Client: The residue that stands out at this site is a tyrosine on a loop of the target, a resolvase/invertase-type recombinase catalytic domain-containing protein from Nocardia jinanensis. Beside it lies a helix lined with alanines and leucines. Here is the target, possibly one domain of a longer protein: MPYPYARRPSAQLRPTAIGFVRTEISGPHAPRHAEQIQRHARESGYRYLYTLRPPDDEPNPLTYVRALATALGAEVIIAFDLGQVDDRPALICDLGYRLETVCPHTVWAPSVPALVSGGAKV
And here is the antibody Fv we start from, heavy chain (HC) then light chain (LC): VH: EVQLVESGPGLVQPSQSLSITCTVSGFSLTSYPVHWVRQSPGKGLEWLGVIFQGDYTAYNAAFISRLSITKDNSKSQVFFKMNSLQPNDTAVYYCDRPISFSKDEYYWGQGTLVTVSA VL: DVLMTQSPLSLPVSLGDQASISCRSSQTEDPLVGYLFLEWYLQKPGQSPKLLIYKASKRDYGVPDRFSGSGSGTDFTLKISRVEAEDLGVYYCFQLFNGQFTFGGGTKLEIK

Predicted starting complex, target first:
């Protein structure tokens, strides 16, 4: 099972997480939102990798974050608030990812199994 | 200005360990992952591993038994250690910050040549 | 493991010719992932690799429009519409797939 090639302990008790910040929504607060996402992930016990900031001209930023979660084998996507997902958490959860927000703190369970991760468990 | 600068030993004897320090400036290691790549005449570019903002690492399977990547965020330094070097480990070693996951620009270090004597 | 296979390994051209370099991933279950995280780099002699193309088709800042990338699924192509002397060097594709970061074997673009 080659995915991912991390030297983590074999116990898979901590889900892998990435953060997500749309600069066109966060504006000058984007660095603060990213920092708060990282802190939330650590306090929640997730294996936090990093926070994605899609290019400003990305026409499908929610598809972009889904693709990255798949590519890195992440189960959890963390955003500052629901505005980052156009106030529609189903856009993330119906793709099979857990969504969490920071302020206010909310948790949205996936409605289907995660899309392709190559079968790896992390 | 973003920079990554590798500092390594130049010459390594067979079976010894290689240590390289990547010193970064212009960005925080708490905000970006850092990758290690090497280039040799026989294999071209090879991805070796990454250390993420959250201190988690991923390694190329061919190197995982002898490679360790760590960092010190307060010193802006990433540490690369590889054990049991052999002559075919002779390569230019790079640290870099690639673009592929972010809007931010990628940066490569200038590389440091490591020669393992035959 | 995921393999990135480039062809050709060496591509001799005359200045002004069109050049085409292909890159094939051995496996991806999600074509969007393969597309979004596929990059092309050029390494000129004595230099570090430089990003040319990201997201399979987007040129990096300052890259001339004679460079174009395309492809989907497992098959990707870099084209140079009119090769100039400054384009000579070794081209690498690069992909993130399933937690693996992989370079292709390289294609040397050189004068006939």
């Amino acid at each position: 099972m080659p995915y991912p090639y991390a030297r983590r302990p074999s116990a898979q008790l901590r889900p892998t997480a990435i953060g997500f910040v749309r600069t066109e929504i966060s504006g000058p607060h984007a660095p603060r939102h990213a920092e708060q996402i990282q802190r939330h992930a650590r306090e929640s016990g997730y294996r936090y990798l990093y926070t994605l900031r899609p290019p400003d001209d990305e026409p499908n930023p929610l598809t972009y974050v889904r693709a990255l979660a798949t590519a890195l084998g992440a189960e959890v996507i963390i955003a500052f608030d629901l505005g980052q997902v156009d106030d529609r958490p189903a856009l993330i959860c119906d793709l099979g990812y857990r969504l969490e927000t920071v302020c206010p703190h909310t948790v949205w369970a996936p409605s289907v199994p995660a899309l392709v991760s190559g079968g790896a468990k992390v | 200005e973003v920079q990554l600068v590798e500092s390594g030993p130049g010459l390594v004897q067979p079976s010894q360990s290689l240590s390289i320090t990547c010193t970064v400036s212009g960005f925080s290691l708490t905000s970006y992952p850092v990758h290690w790549v090497r280039q040799s005449p026989g294999k071209g570019l090879e991805w070796l591993g990454v250390i993420f903002q959250g201190d988690y690492t991923a390694y190329n399977a061919a190197f995982i038994s002898r490679l360790s990547i760590t960092k010190d965020n307060s010193k802006s330094q990433v540490f690369f250690k590889m054990n049991s070097l052999q002559p075919n480990d002779t390569a230019v070693y790079y640290c870099d910050r690639p673009i592929s996951f972010s809007k931010d620009e990628y940066y490569w270090g200038q590389g440091t040549l490591v020669t393992v004597s035959a | 493991d995921v393999l990135m296979t480039q062809s050709p390994l060496s591509l001799p051209v005359s200045l002004g010719d069109q050049a085409s370099i292909s890159c094939r991933s051995s496996q991806t279950e999600d074509p969007l992932v393969g597309y979004l995280f596929l990059e092309w780099y050029l390494q000129k002699p004595g230099q570090s690799p430089k990003l040319l193309i990201y997201k399979a088709s987007k040129r990096d800042y300052g890259v001339p429009d004679r460079f174009s990338g395309s492809g989907s699924g497992t098959d990707f192509t870099l084209k140079i519409s009119r090769v100039e002397a400054e384009d000579l060097g070794v081209y690498y594709c690069f992909q993130l797939f399933n937690g693996q970061f992989t370079f292709g074997g390289g294609t040397k673009l050189e004068i006939k």
How does it hold that tyrosine?

Consultant: The tyrosine is the target's Y50, and HC F101 packs on it and on the target's L68. HC F52 and Q53 cover the neighbouring loop, Y48 to Y50. LC F37 and L96 lie along the helix, around A67, L68, A71 and L72. Numbers run sequentially along each chain. Bear in mind that structures and outcomes alike are computed; nothing here is measured in a lab.

Client: Take LC F37, which packs on the target's Y64, A67, L68 and A71. What does F37Y do?

Consultant: It underperforms in silico, so the starting design remains the working design. Y37 still packs on A67 and L68 and gains a hydrogen bond to the backbone of L68, but its packing on Y64 and A71 is gone. A likely reason is that the added hydroxyl suits this largely nonpolar patch poorly. HC K103 also loses its salt bridge with the target's D56.

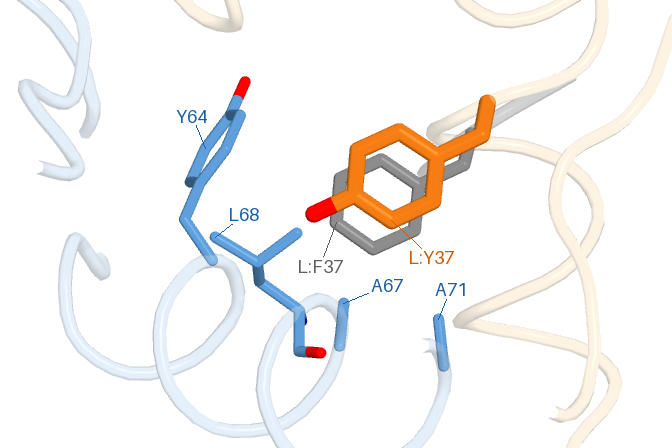
Close-up of LC F37Y with the old side chain in gray, the new one in orange and the target's Y64, A67, L68 and A71 in blue. Each close-up shows one of several predicted models, with close polar atoms joined by dashes; the text goes by what most predictions agree on, which may be fewer bonds.

Client: Now LC L96, which sits on the target's A71 and L72. What if it becomes glutamate, L96E?

Consultant: A large predicted loss; the mutation is dropped. Leucine packs on both helix residues, whereas the model finds no reliable placement for the glutamate. Presumably a negative charge is a poor match for an alanine and a leucine.

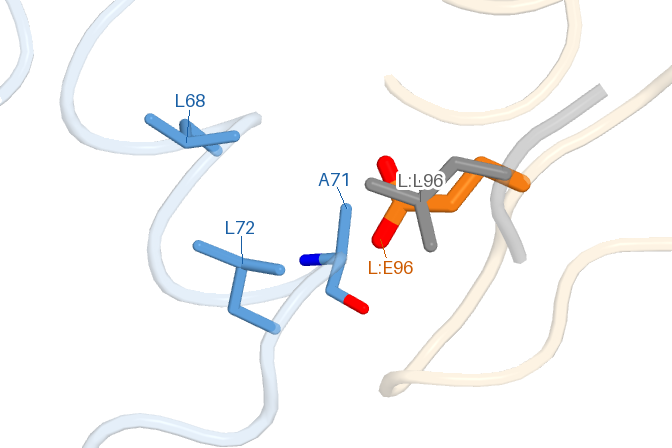
Close-up of LC L96E near the target's L68, A71 and L72.

Client: Two positions along, LC N98 pairs backbone to backbone with the target's A71, and its side chain hydrogen-bonds to the backbone of G118. How does N98R fare?

Consultant: N98R is predicted to boost binding by a wide margin, and it joins the working design. The contacts don't fully explain why. The A71 pairing stays, the G118 bond goes, and the arginine side chain shows no partner of its own. The gains appear on the heavy chain: Q53 now hydrogen-bonds to the target's Q38 and T51, and G54 pairs backbone to backbone with Y48. HC Y56 gives up a hydrogen bond to R14.

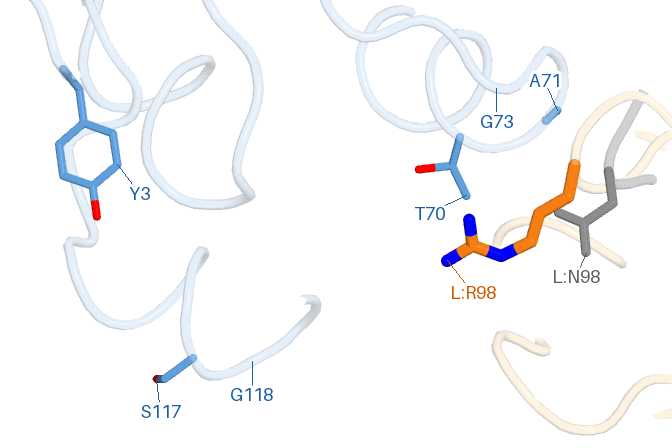
Close-up of LC N98R with the target's Y3, T70, A71, G73, S117 and G118.

Client: HC Q53 now has those polar contacts as well as packing on the target's Y48 and Y50. Does Q53L throw too much away?

Consultant: It scores level with the working design, which stays unchanged. Leucine loses the hydrogen bonds to Q38 and T51 and the backbone pairing with L49, yet packs on Y48, L49 and Y50. Perhaps the nonpolar packing makes up for the lost polar contacts.

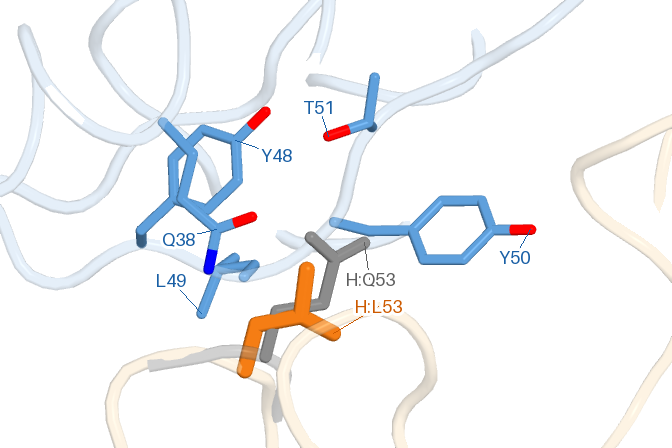
Close-up of HC Q53L with the target's Q38, Y48, L49, Y50 and T51.

Client: Consider a variant with four mutations: HC T30N and F52L, with LC K55E and L96R. T30's backbone bonds to the target's Q38, F52 packs on L49 and L72, K55 bridges to E58, and L96 is on the helix.

Consultant: This one falls far below the working design, so none of the four is kept. The model docks the antibody differently: L52 moves to the target's L115, R96 forms a salt bridge with D94, N30 has no lasting contact, and E55 only grazes D87, R88 and P89. K55E puts a negative charge where a positive one had faced E58, which may contribute, but the four effects can't be separated.

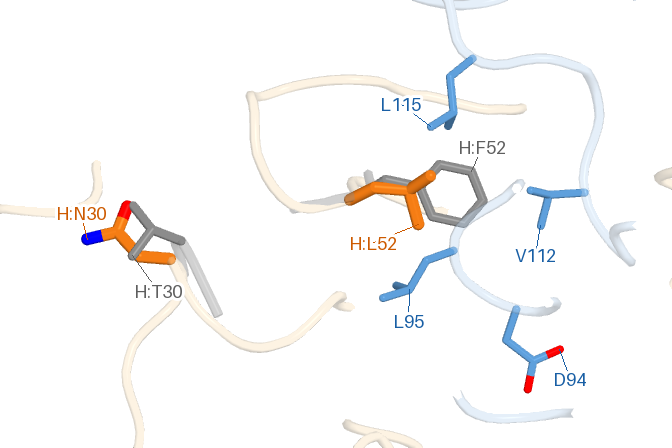
Close-up of HC F52L and T30N, the old binder laid onto the new pose, with the target's D94, L95, V112 and L115.

Client: Another set of four: HC T30S, G54E and S102G, plus LC L96F. G54 pairs with the backbone of the target's Y48, and S102 only brushes the loop around Y50 to P55.

Consultant: Together they underperform in silico, and the working design stands. E54 gains a salt bridge with the target's R42, a hydrogen bond to Q38 and packing on Y48, but the backbone pairing with Y48 disappears. S30 keeps its backbone bond to Q38, F96 still packs on A71 and L72, and G102 makes only slight contact. HC Q53 also stops packing on Y48. One possibility is that the new charge pair doesn't repay the lost backbone pairing, though the blame can't be assigned.

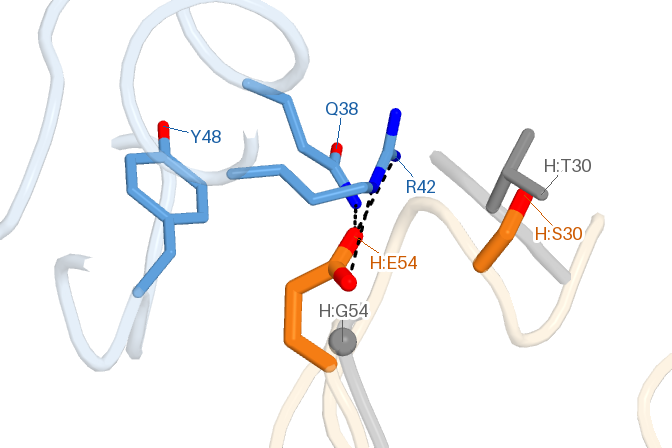
Close-up of HC G54E and T30S with the target's Q38, R42 and Y48.

Client: HC Y56 packs on the target's R47 and L49. What happens with Y56D?

Consultant: The variant outperforms the working design in silico and replaces it. D56 still packs on R47 and L49, and adds a salt bridge with R47. The simplest inference is that a negative charge suits a spot beside an arginine.

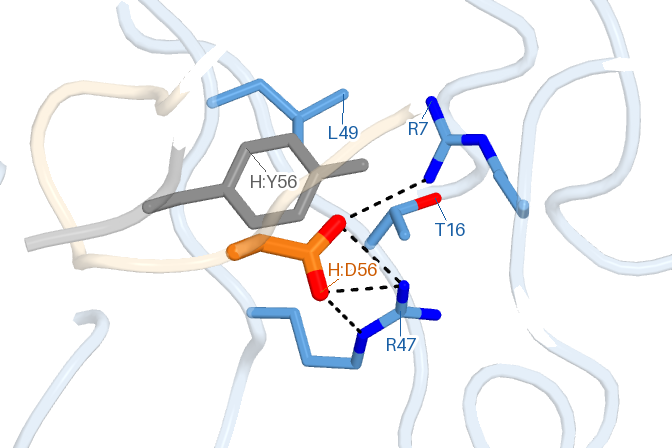
Close-up of HC Y56D with the target's R7, T16, R47 and L49.

Client: Next, HC F52W, Q53L and S102D with LC E29L. Neither S102 nor E29 has a lasting contact at this point, while F52 packs on the target's L49.

Consultant: There is a predicted gain, and all four mutations enter the working design. W52 reaches both L49 and L72. L53 packs on Y48, L49 and Y50 and keeps the backbone pairing with L49. D102 hydrogen-bonds to Y50 and forms a salt bridge with R53, a plausible source of some of the gain, since the charges are opposite. L29 still touches nothing lasting. The pose shifts too: HC D56 now bridges to R14, HC F101 adds L72, and LC Y35 bonds to E58, while LC K55 loses its bridge to E58 and LC V33 leaves T70 and A71. No single mutation can claim the credit.

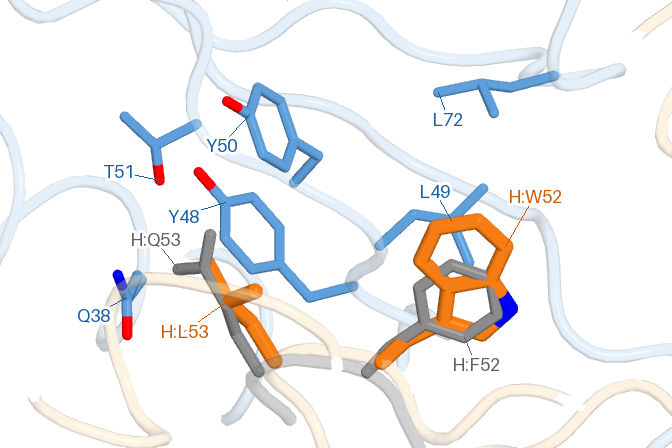
Close-up of HC Q53L and F52W with the target's Q38, Y48, L49, Y50, T51 and L72.

Client: What about HC D56G combined with LC F37W, L96I and R98H?

Consultant: That combination is predicted to diminish binding, and it is set aside. G56 has no side chain to replace the aspartate's salt bridge with the target's R14 or its packing on R47, which may account for part of the loss. W37 holds Y64, L68 and A71 and adds A67; I96 keeps A71 but drops L72; H98 preserves the backbone pairing with A71. Which mutation hurts most remains open.

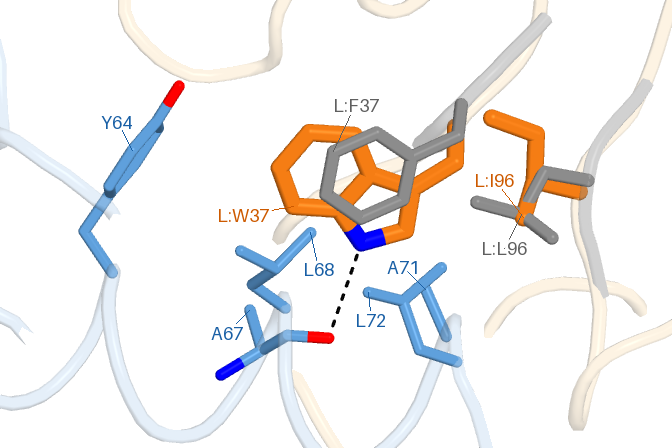
Close-up of LC F37W and L96I with the target's Y64, A67, L68, A71 and L72.

Client: LC K55 currently packs on the target's Y64 and hydrogen-bonds to it. Is K55R any different?

Consultant: No real change is predicted, so lysine stays. R55 still packs on Y64 and trades the hydrogen bond for a salt bridge with E58. Both side chains are positively charged, which probably explains why either will do.

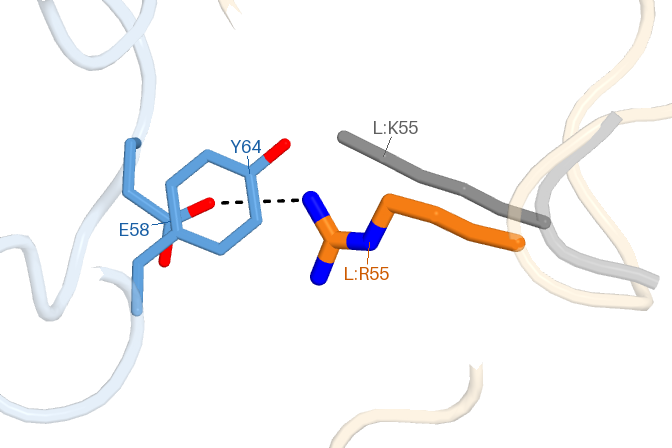
Close-up of LC K55R with the target's E58 and Y64.

Client: HC L53 packs on the target's Y48, L49 and Y50. Would a ring there, L53F, be better or worse?

Consultant: Worse: it scores below the working design, and leucine remains. Yet F53 touches more, adding Q38 and T51 and keeping the backbone pairing with L49. HC D56 loses its salt bridge with R14 and packs on L49 instead. The contacts alone don't settle the cause.

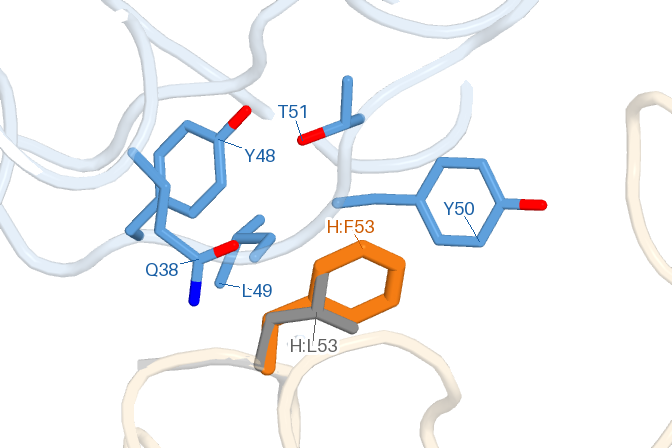
Close-up of HC L53F with the target's Q38, Y48, L49, Y50 and T51.

Client: And HC T30N on its own? T30 is at the edge, near the target's Q38.

Consultant: It makes no predicted difference, and T30 is retained. Both residues merely skim Q38, so there is little contact to win or lose.

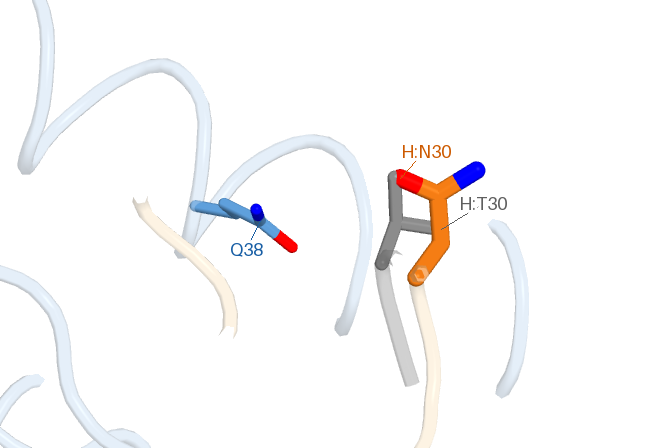
Close-up of HC T30N with the target's Q38.

Client: Try four heavy-chain mutations at once: S31V, L53F, D56M and F101W. F101 is the residue on the target's Y50.

Consultant: Binding is predicted to drop sharply, and the working design is unchanged. M56 packs on A6, R47 and L49 but, being uncharged, can't keep the salt bridge with R14. W101 bonds to Y50 and packs on it and L68, but leaves L72. F53 holds Q38 and Y48 and no longer packs on L49 or Y50, while V31 just grazes Y50. As the pose shifts, G54 loses its pairing with Y48, and D102 loses its hydrogen bond to Y50 and its packing on R53. Losing the charge at 56 may matter, but nothing here isolates it.

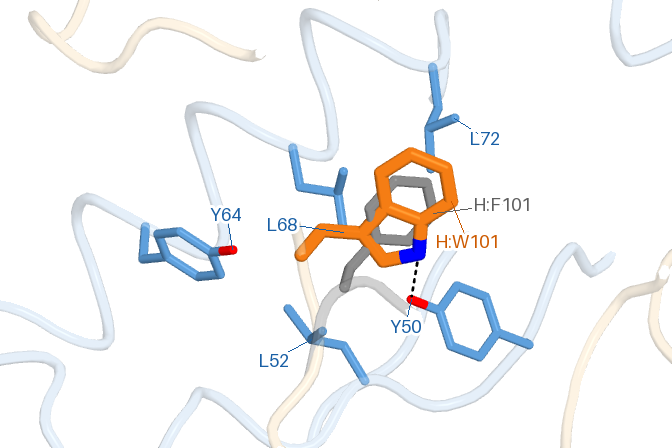
Close-up of HC F101W with the target's Y50, L52, Y64, L68 and L72.

Client: HC W52 packs on the target's L49 and L72. What about W52Y?

Consultant: It comes out even with the working design, which keeps tryptophan. Y52 holds L49 but gives up L72, and HC D56 loses its bridge to R14. Perhaps an aromatic ring on L49 is enough. The result also suggests that losing the R14 bridge needn't be costly by itself.

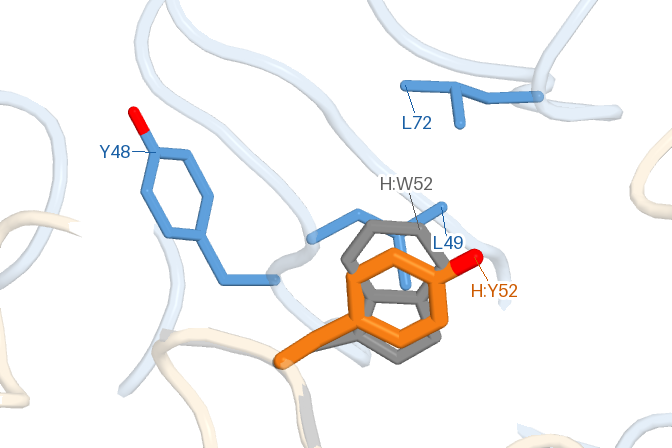
Close-up of HC W52Y with the target's Y48, L49 and L72.

Client: HC P33 also packs on the target's Y50. Does P33F change that?

Consultant: Neither the contact nor the predicted binding changes appreciably, so proline stays. F33 packs on Y50 as before. HC S100 joins it there, and D56 swaps its bridge to R14 for packing on L49. Both side chains are nonpolar, which may be why they are interchangeable.

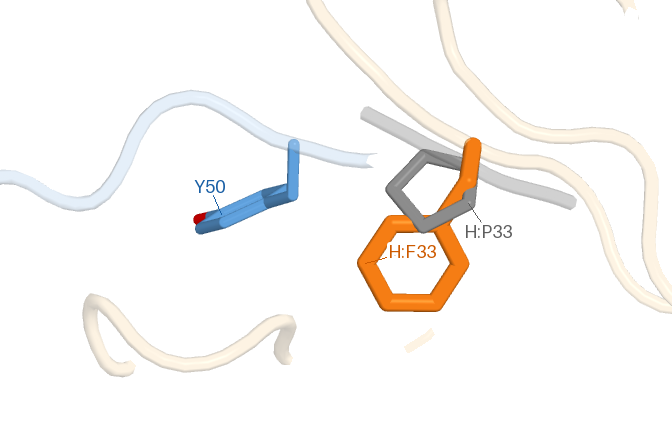
Close-up of HC P33F with the target's Y50.

Client: LC V33 packs on the target's T63 and A67. Does the longer V33L help?

Consultant: It is on a par with the working design, and valine is kept. L33 adds contacts with R66 and L95, and LC L32 picks up A71, but the extra reach earns no predicted gain. Possibly the added contacts are too peripheral to count.

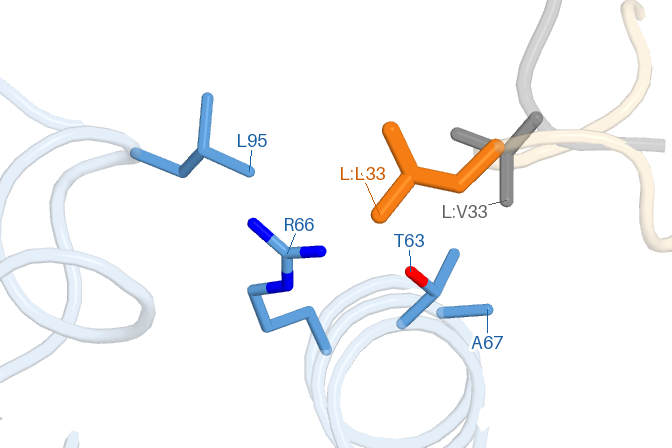
Close-up of LC V33L with the target's T63, R66, A67 and L95.

Client: Which design is best overall, then?

Consultant: The one carrying HC F52W, Q53L, Y56D and S102D with LC E29L and N98R. It scores far above the starting design, and its modelled interface is confident. Its sequence, heavy chain then light chain: VH: EVQLVESGPGLVQPSQSLSITCTVSGFSLTSYPVHWVRQSPGKGLEWLGVIWLGDDTAYNAAFISRLSITKDNSKSQVFFKMNSLQPNDTAVYYCDRPISFDKDEYYWGQGTLVTVSA VL: DVLMTQSPLSLPVSLGDQASISCRSSQTLDPLVGYLFLEWYLQKPGQSPKLLIYKASKRDYGVPDRFSGSGSGTDFTLKISRVEAEDLGVYYCFQLFRGQFTFGGGTKLEIK

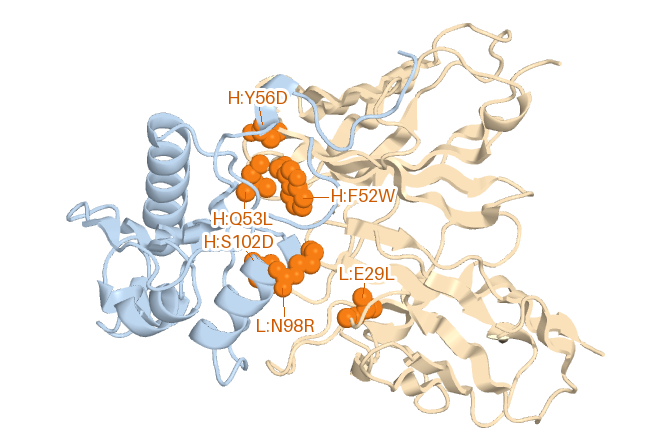
The whole final complex, target in pale blue and binder in pale orange, with the side chains that differ from the start as orange spheres.

Client: What does this target want from a binder?

Consultant: The predictions favor a nonpolar core flanked by well-placed charges. On the heavy chain, position 52 wants an aromatic ring over the target's L49; tryptophan and tyrosine score alike. Position 53 accepts leucine or glutamine, but phenylalanine alone is worse. G54 is best left to pair with Y48, though glutamate there was tried only in a group. F101 belongs on Y50 and L68.

Client: And the charges?

Consultant: Aspartate at HC 56 suits the arginines R47 and R14, and beats tyrosine there; glycine and methionine appear only in losing groups. D102 faces R53, but its benefit is never isolated. On the light chain, position 55 takes lysine or arginine near E58 and Y64, and glutamate looks risky. R98 brings a large predicted gain over asparagine, for reasons the contacts leave unclear.

Client: What should be avoided?

Consultant: Polar or charged groups against the helix. LC F37 is better than tyrosine, and LC L96 far better than glutamate, beside A71 and L72. HC 30, HC 33 and LC 33 tolerate the single changes tried, so they offer little leverage. Finally, a longer contact list is no guarantee: HC L53F touches more of the target and still scores lower.